Client: The target is a transferase hexapeptide repeat containing protein from Leptonema: MSKGFSLEDSPNHRCVNAQPDSVFLHPSSSVIGNVTLGEHCSIWPSTVLRADLGAIEIGRGVNIQDGSILHTDSGGRLTIGDYTLVGHKVMLHGCSIGRACLVGIGTIVLDGAQIGDGAMITAGCLIRGGMKIPPFALVVAKDGDVKVYENKARTLLTVMGSLEYIRLARRYEKGEFGPVSSEEHNASEVEARRILKEMFDRDFK

The starting antibody Fv, numbered sequentially along each chain, is: VH: EVQLQQSGAELVKPGASVKLSCTSSGFTSTLTYQQWVKQRPEEGLEWIGRIFPFAGNLKYDPKFQGKATITVDTSSNTAYLQLNSLTSEDTALYYCTRSNSSLDGFPEYWGQGTLVTVSA VL: DIQMTQSPASLSASVGETVTITCRASGNVYKFLSWFQQKQGKSPQLLVYSASKLADGVPSRFSGSGSGTQYSLKINSLQPEDFGTYYCQHLLKKNHTFGGGTKLEIK

The two are predicted to dock like this:
Amino acid sequence: MSKGFSLEDSPNHRCVNAQPDSVFLHPSSSVIGNVTLGEHCSIWPSTVLRADLGAIEIGRGVNIQDGSILHTDSGGRLTIGDYTLVGHKVMLHGCSIGRACLVGIGTIVLDGAQIGDGAMITAGCLIRGGMKIPPFALVVAKDGDVKVYENKARTLLTVMGSLEYIRLARRYEKGEFGPVSSEEHNASEVEARRILKEMFDRDFK
Amino acid sequence: EVQLQQSGAELVKPGASVKLSCTSSGFTSTLTYQQWVKQRPEEGLEWIGRIFPFAGNLKYDPKFQGKATITVDTSSNTAYLQLNSLTSEDTALYYCTRSNSSLDGFPEYWGQGTLVTVSA
Amino acid sequence: DIQMTQSPASLSASVGETVTITCRASGNVYKFLSWFQQKQGKSPQLLVYSASKLADGVPSRFSGSGSGTQYSLKINSLQPEDFGTYYCQHLLKKNHTFGGGTKLEIK
């Protein structure tokens, strides 16, 4: 059973703003250079965060799932807001992603793209450089491009997913695996509603 | 405003156990660490351990493994510290703390302390 | 385990003076270090977090600095209400150890 990765296990990396007790770094992940990780972040197997030329700044409660790659060019910044869920095999390059976003499996987000708070990018999207996605939008891959549906994201489900990844990271520390109980699911929903109310001053369905 | 209300003073016999409580009111998140701190009379602060209420994960200072048991009841926003096999060395003031999510996880909120006196 | 060595253990200073209290960690704590003030008979209060950030309501005469293994709390222009005991604490990985404390007495 793999345990979380600590700052002490990352020689030659500069990850000075990570709270090591709250951050989960899978041993097969790589975190290189000027990377900031907020508390309760989790970085999953075969994931690469490489800030060797610029900076990567990751907010609180973010999960970067298996096989994802984050990089930015010289002097650039890549930012991800609190409680965003980054699905498996995502490529993020030099972009800005808001709070409580879902970036679906296999999505590519290129330099200068801006993803508004609460947006949901479904699987397999290509978000071209400089694109601006409105807050709370649902984005779907269509004909080599994307279709944007304003105010259609299920943002509560996104934050619940991020909270379940926080729980999963803690289960890795205990060597515990198995399905989420109804009690755990309910606890995630309660906390997600509290977070979203605090973050956006409104209730979510 | 967040407030931490601790249970009242305890006078106990050597060898007994005691369970202290700490109830949070106001804005409190299960995603912030709850910690316990010991301070013997005229001495400094000693970290006992902490719990992550959302997932139940625990960490103790080695000095307190076997001595202390930290638990939470998230439905009542109450944390507990149980101290076992009490001796005179356990006579102390016990504080609970909680972090504020806007302070990068550092503890901002402190309870008033609970005095435990072991009669011997 | 990371141990904190706090110095001096006690300090006497006059109102208006500037004092500096230090904490040395036995290993790098990466600025995961806080400073607390405890007045007689009261709970500790957070002064500084993340090595250099002031908690809400803390006067600007307090400042924290440092990196790696060496950290300082500076109090400019001491006031009568500043006497008490000061503690550092790290929040890195293993245990969240406090320094031994510095008792500040105003002459």

Consultant: Every structure and binding effect here is a prediction, presumably a reasonable guess but never a measurement.

Client: What does heavy F27H+F52S do? Heavy F27 rests against the target's R194 and E198, and heavy F52 against H40, I166 and R170.

Consultant: Predicted binding is far weaker, with no reliable pose. Losing aromatic packing may be responsible, but the mutations can't be separated.

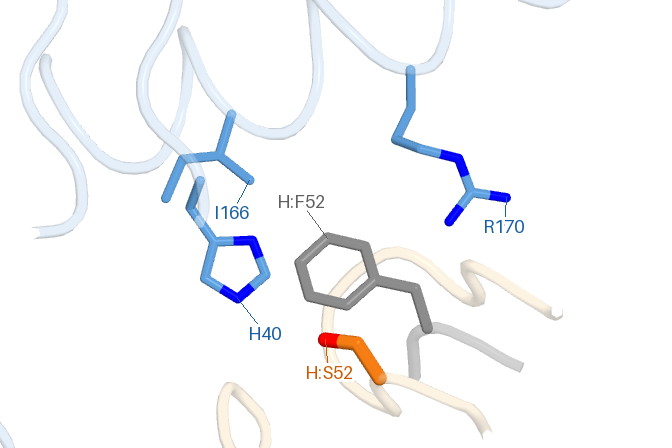
Heavy F52S by H40, I166 and R170, with the old side chain gray, the new orange and target residues blue. In every panel, a dashed line is a polar contact in that particular model; a bond that most other predictions lack is treated as absent in the text.

Client: And heavy N57R + light K93Y? Heavy N57 hydrogen-bonds to the target's E173 and R170 backbone and touches K174; light K93 lies against P20.

Consultant: This mutant is inferior by the score. The arginine pairs with the target's E173 and reaches the D21 backbone, while the tyrosine makes only glancing contact. Positive charge beside R170 may be unwelcome.

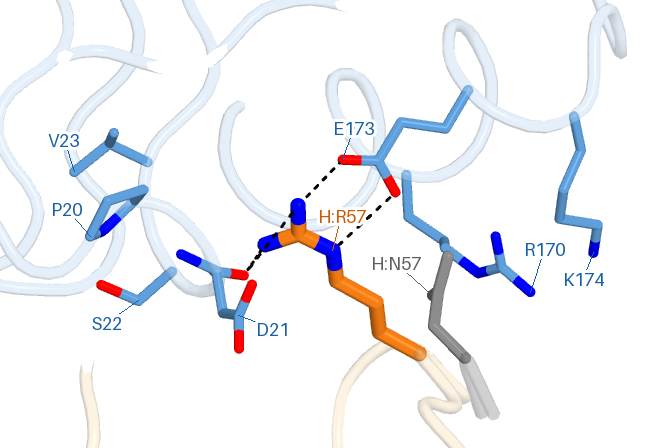
Heavy N57R near the target's D21, R170, E173 and K174.

Client: What about heavy L31Y+S102Y + light F32I? Heavy L31 packs against the target's Y83, L163 and E191, its backbone bonding to H40. Heavy S102 grazes R60, and light F32 covers A18, Q19 and P20.

Consultant: The modelled interface deteriorates sharply, leaving no trustworthy pose. Crowding or lost packing could contribute.

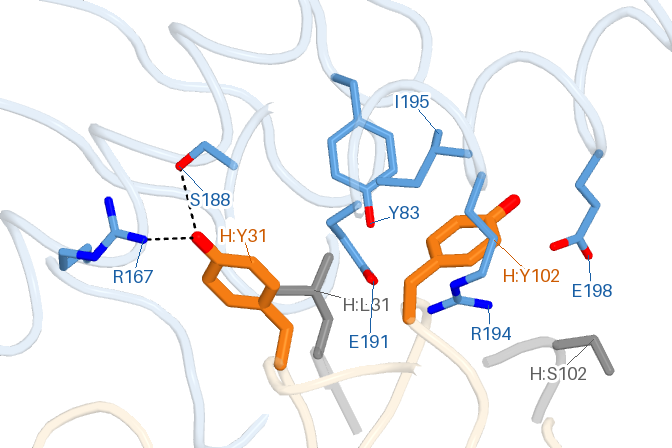
Heavy L31Y+S102Y near the target's Y83, E191 and R194.

Client: Suppose light K93Y comes alone, replacing the lysine against the target's P20?

Consultant: Predicted binding is essentially unchanged, so the incumbent stays. The tyrosine settles against the target's D21. That tolerance suggests heavy N57R caused the earlier decline.

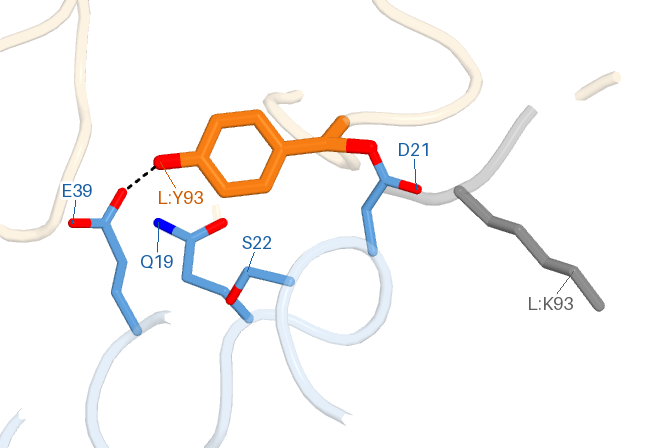
Light K93Y near the target's Q19 and D21, with the old binder overlaid on the new pose.

Client: And heavy L31S, replacing the leucine among the target's Y83, L163 and E191?

Consultant: It is a much poorer predicted binder. Serine hydrogen-bonds to the target's E191 but gives up Y83, L163 and the H40 bond, and heavy F52 and F54 lose some packing. A polar bond apparently can't replace hydrophobic bulk here.

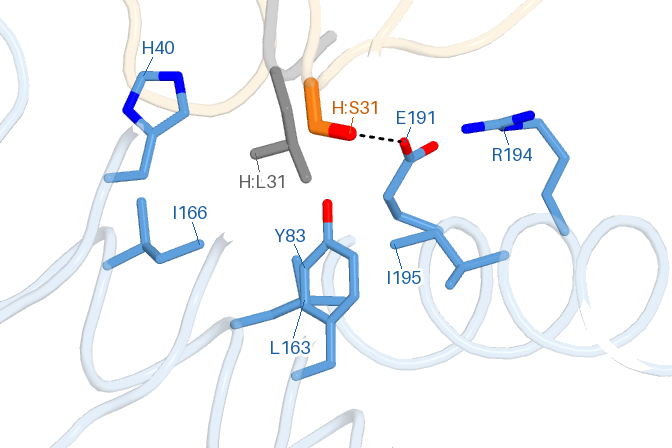
Heavy L31S among the target's H40, Y83, L163 and E191.

Client: How does heavy Y33T+S101A fare? Heavy Y33 leans on the target's S22 and H40, and heavy S101 bonds to R60 through its backbone.

Consultant: By the score, it is far inferior. Alanine keeps the backbone bond, while threonine makes no lasting contact, so the missing ring is the likelier cause.

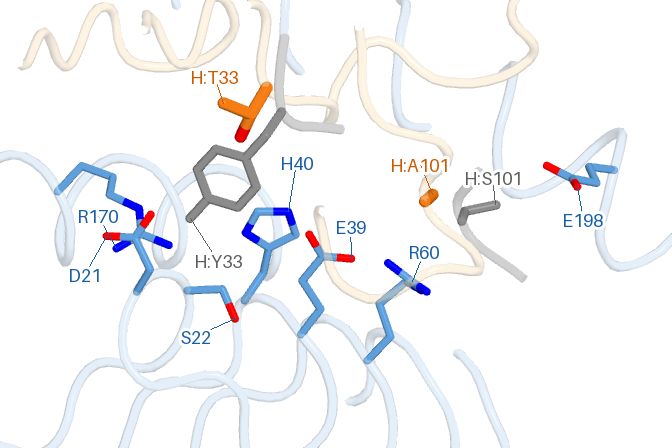
Heavy Y33T+S101A near the target's S22, H40 and R60.

Client: What about heavy N57D+S101E? The asparagine sits by the target's R170, E173 and K174, the serine by R60.

Consultant: Predicted binding is stronger, and this becomes the incumbent. Aspartate forms a salt bridge with the target's R170, and glutamate with R60 and R194. Matching these arginines probably outweighs repulsion from nearby E173 and E198, though neither mutation earns the credit alone.

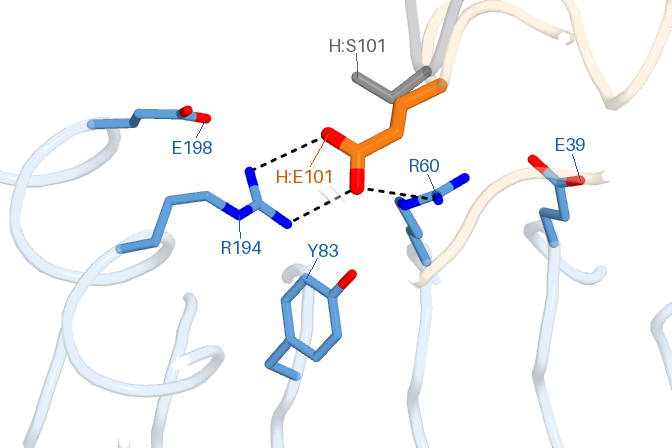
Heavy S101E near the target's R60, R194 and E198.

Client: And light Y30N? The tyrosine lies against the target's F5 and S6, bonding to the S6 backbone.

Consultant: The modelled interface improves, so this mutation is kept too. Asparagine bonds to the target's V16 backbone instead, and heavy K59 gains a salt bridge with D21. The smaller side chain may let neighboring loops settle more favorably.

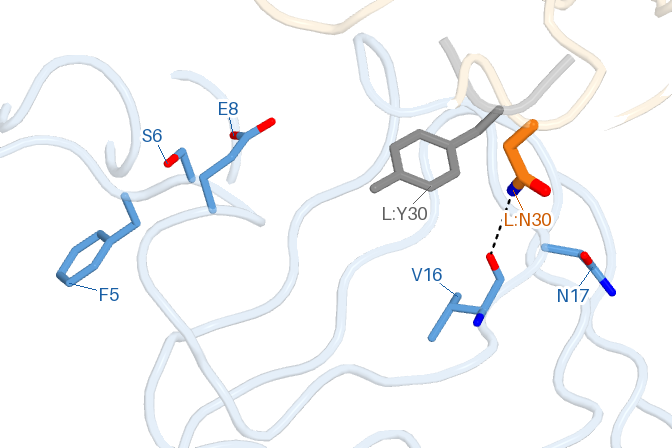
Light Y30N near the target's F5, S6 and V16.

Client: What happens with heavy S29R+T30M+F52W? Heavy S29 hydrogen-bonds to the target's R194, heavy T30 to E191, and heavy F52 sits against H40, I166 and R170.

Consultant: This is a far poorer predicted binder, without a credible pose. Every side chain grows, so crowding is plausible.

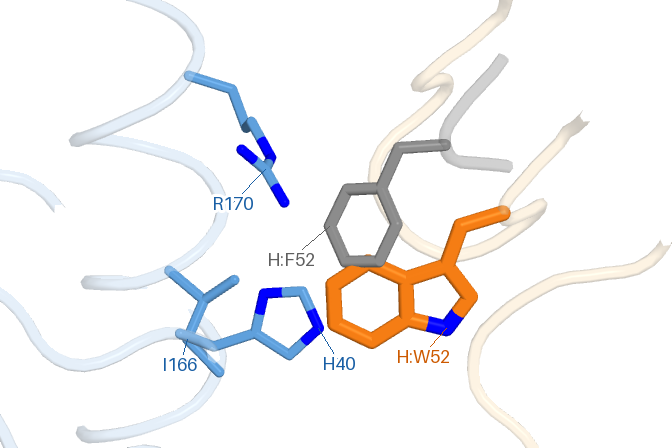
Heavy F52W beside the target's H40, I166 and R170.

Client: And heavy N100L+E101S + light L91N? Heavy N100 has no stable contact, heavy E101 pairs with the target's R194, and light L91 skims Q19 and P20.

Consultant: The mutant is inferior to the incumbent by the score. Light N91 bonds to the target's Q19, and heavy L100 stays unengaged. Heavy S101 keeps the backbone bond to R60 but forfeits the salt bridge, a likely cost.

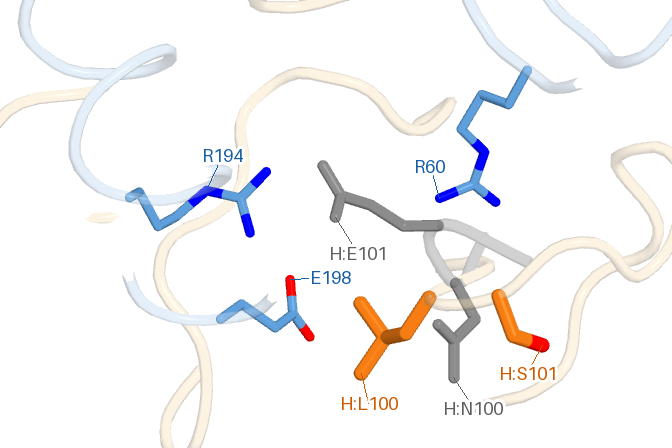
Heavy N100L+E101S near the target's R60, R194 and E198.

Client: How about heavy L103F + light F32L? Heavy L103 makes no consistent contact; light F32 covers the target's A18, Q19 and P20.

Consultant: Predicted binding is weaker. The new phenylalanine just brushes the target's E39, and the leucine scarcely reaches Q19 and D21. That target loop probably prefers a broad aromatic face.

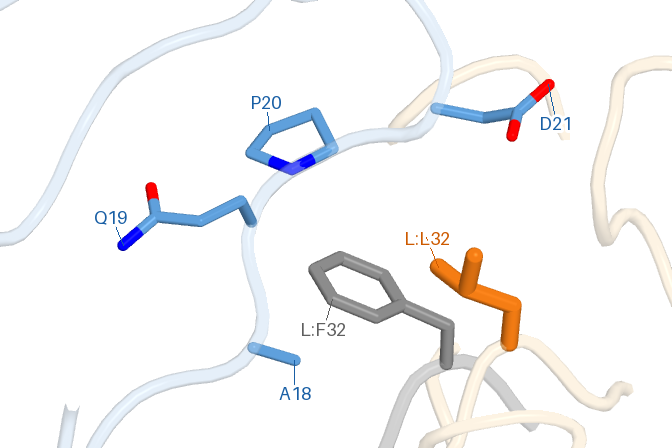
Light F32L by the target's A18, Q19, P20 and D21.

Client: What if heavy F52W comes alone, at the site against the target's H40, I166 and R170?

Consultant: The modelled interface deteriorates badly. Tryptophan touches the same residues, but heavy Y33 loses its hydrogen bonds to the target's D21 and R170. The larger ring seems to displace its neighbor.

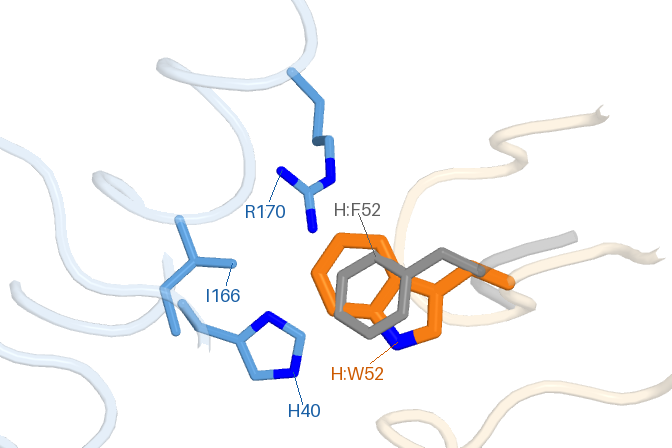
The lone heavy F52W mutation beside the target's H40, I166 and R170.

Client: And heavy S29K, replacing the serine bonded to the target's R194?

Consultant: Predicted binding is much weaker. Lysine loses that bond and hardly touches the target's E198, while heavy T30 loses its backbone bond to E191. A long, positive side chain probably fits poorly beside R194.

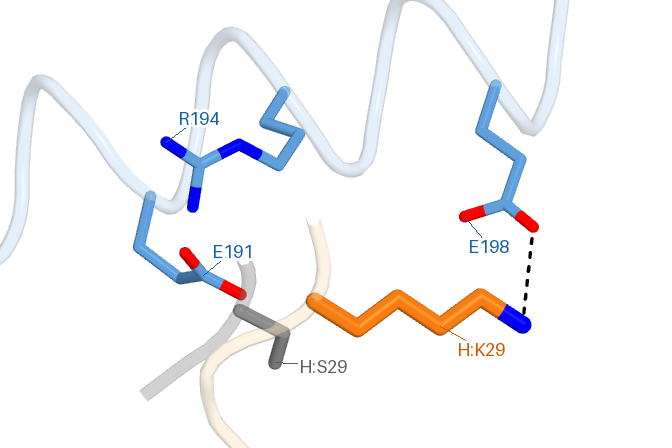
Heavy S29K near the target's E191, R194 and E198.

Client: What about heavy S102K+D104P + light H96Y? Heavy S102 has no lasting contact, heavy D104 grazes the target's Q19 and E39, and light H96 hydrogen-bonds to D21.

Consultant: It is superior by the score and replaces the incumbent. Lysine packs against the target's R60, proline against E39 and H40, and tyrosine bonds to Q19 and D21. Added packing and removal of an acid near E39 may both help, but individual contributions are unresolved.

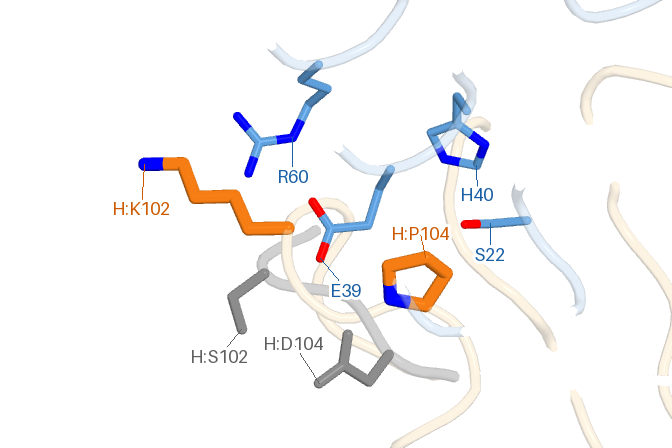
Heavy S102K+D104P near the target's E39, H40 and R60, with the old binder overlaid on the new pose.

Client: Which design is best overall?

Consultant: That mutant, a far better predicted binder than the start, with a confidently modelled interface. It carries heavy N57D+S101E+S102K+D104P + light Y30N+H96Y: VH: EVQLQQSGAELVKPGASVKLSCTSSGFTSTLTYQQWVKQRPEEGLEWIGRIFPFAGDLKYDPKFQGKATITVDTSSNTAYLQLNSLTSEDTALYYCTRSNEKLPGFPEYWGQGTLVTVSA VL: DIQMTQSPASLSASVGETVTITCRASGNVNKFLSWFQQKQGKSPQLLVYSASKLADGVPSRFSGSGSGTQYSLKINSLQPEDFGTYYCQHLLKKNYTFGGGTKLEIK

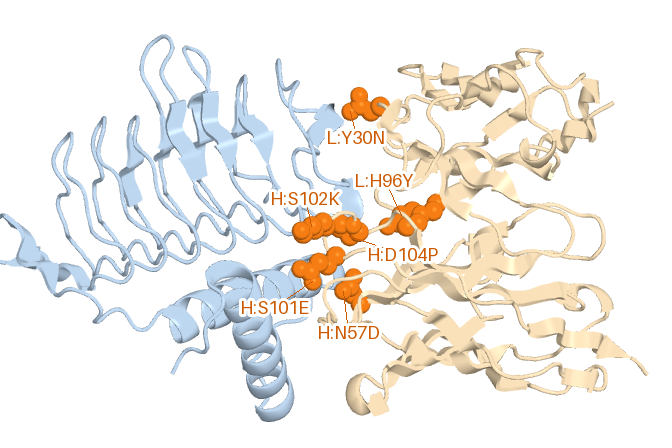
The final complex, target pale blue and binder pale orange, with changed side chains as orange spheres.

Client: So what does this target want?

Consultant: The predictions favor a closely fitted hydrophobic core: leucine at heavy 31 against the target's L163, phenylalanines at heavy 52 and 54 around I166, and tyrosine at heavy 33 between D21 and R170.

Around it, they favor acids at heavy 57 and 101 facing the target's R170 and R194, bases at heavy 50 and 59 facing D21, and small hydroxyl-bearing residues at heavy 29 and 30 for R194 and E191. Aromatics at light 32 and 96 appear to suit the target's A18 to D21 stretch, and asparagine at light 30 suits the V16 backbone. Heavy K102 and P104 are supported only together with light Y96.

They argue against serine at heavy 31, tryptophan at heavy 52, long positive side chains at heavy 29 and probably 57, and, less certainly, removing the rings at heavy 33 or light 32.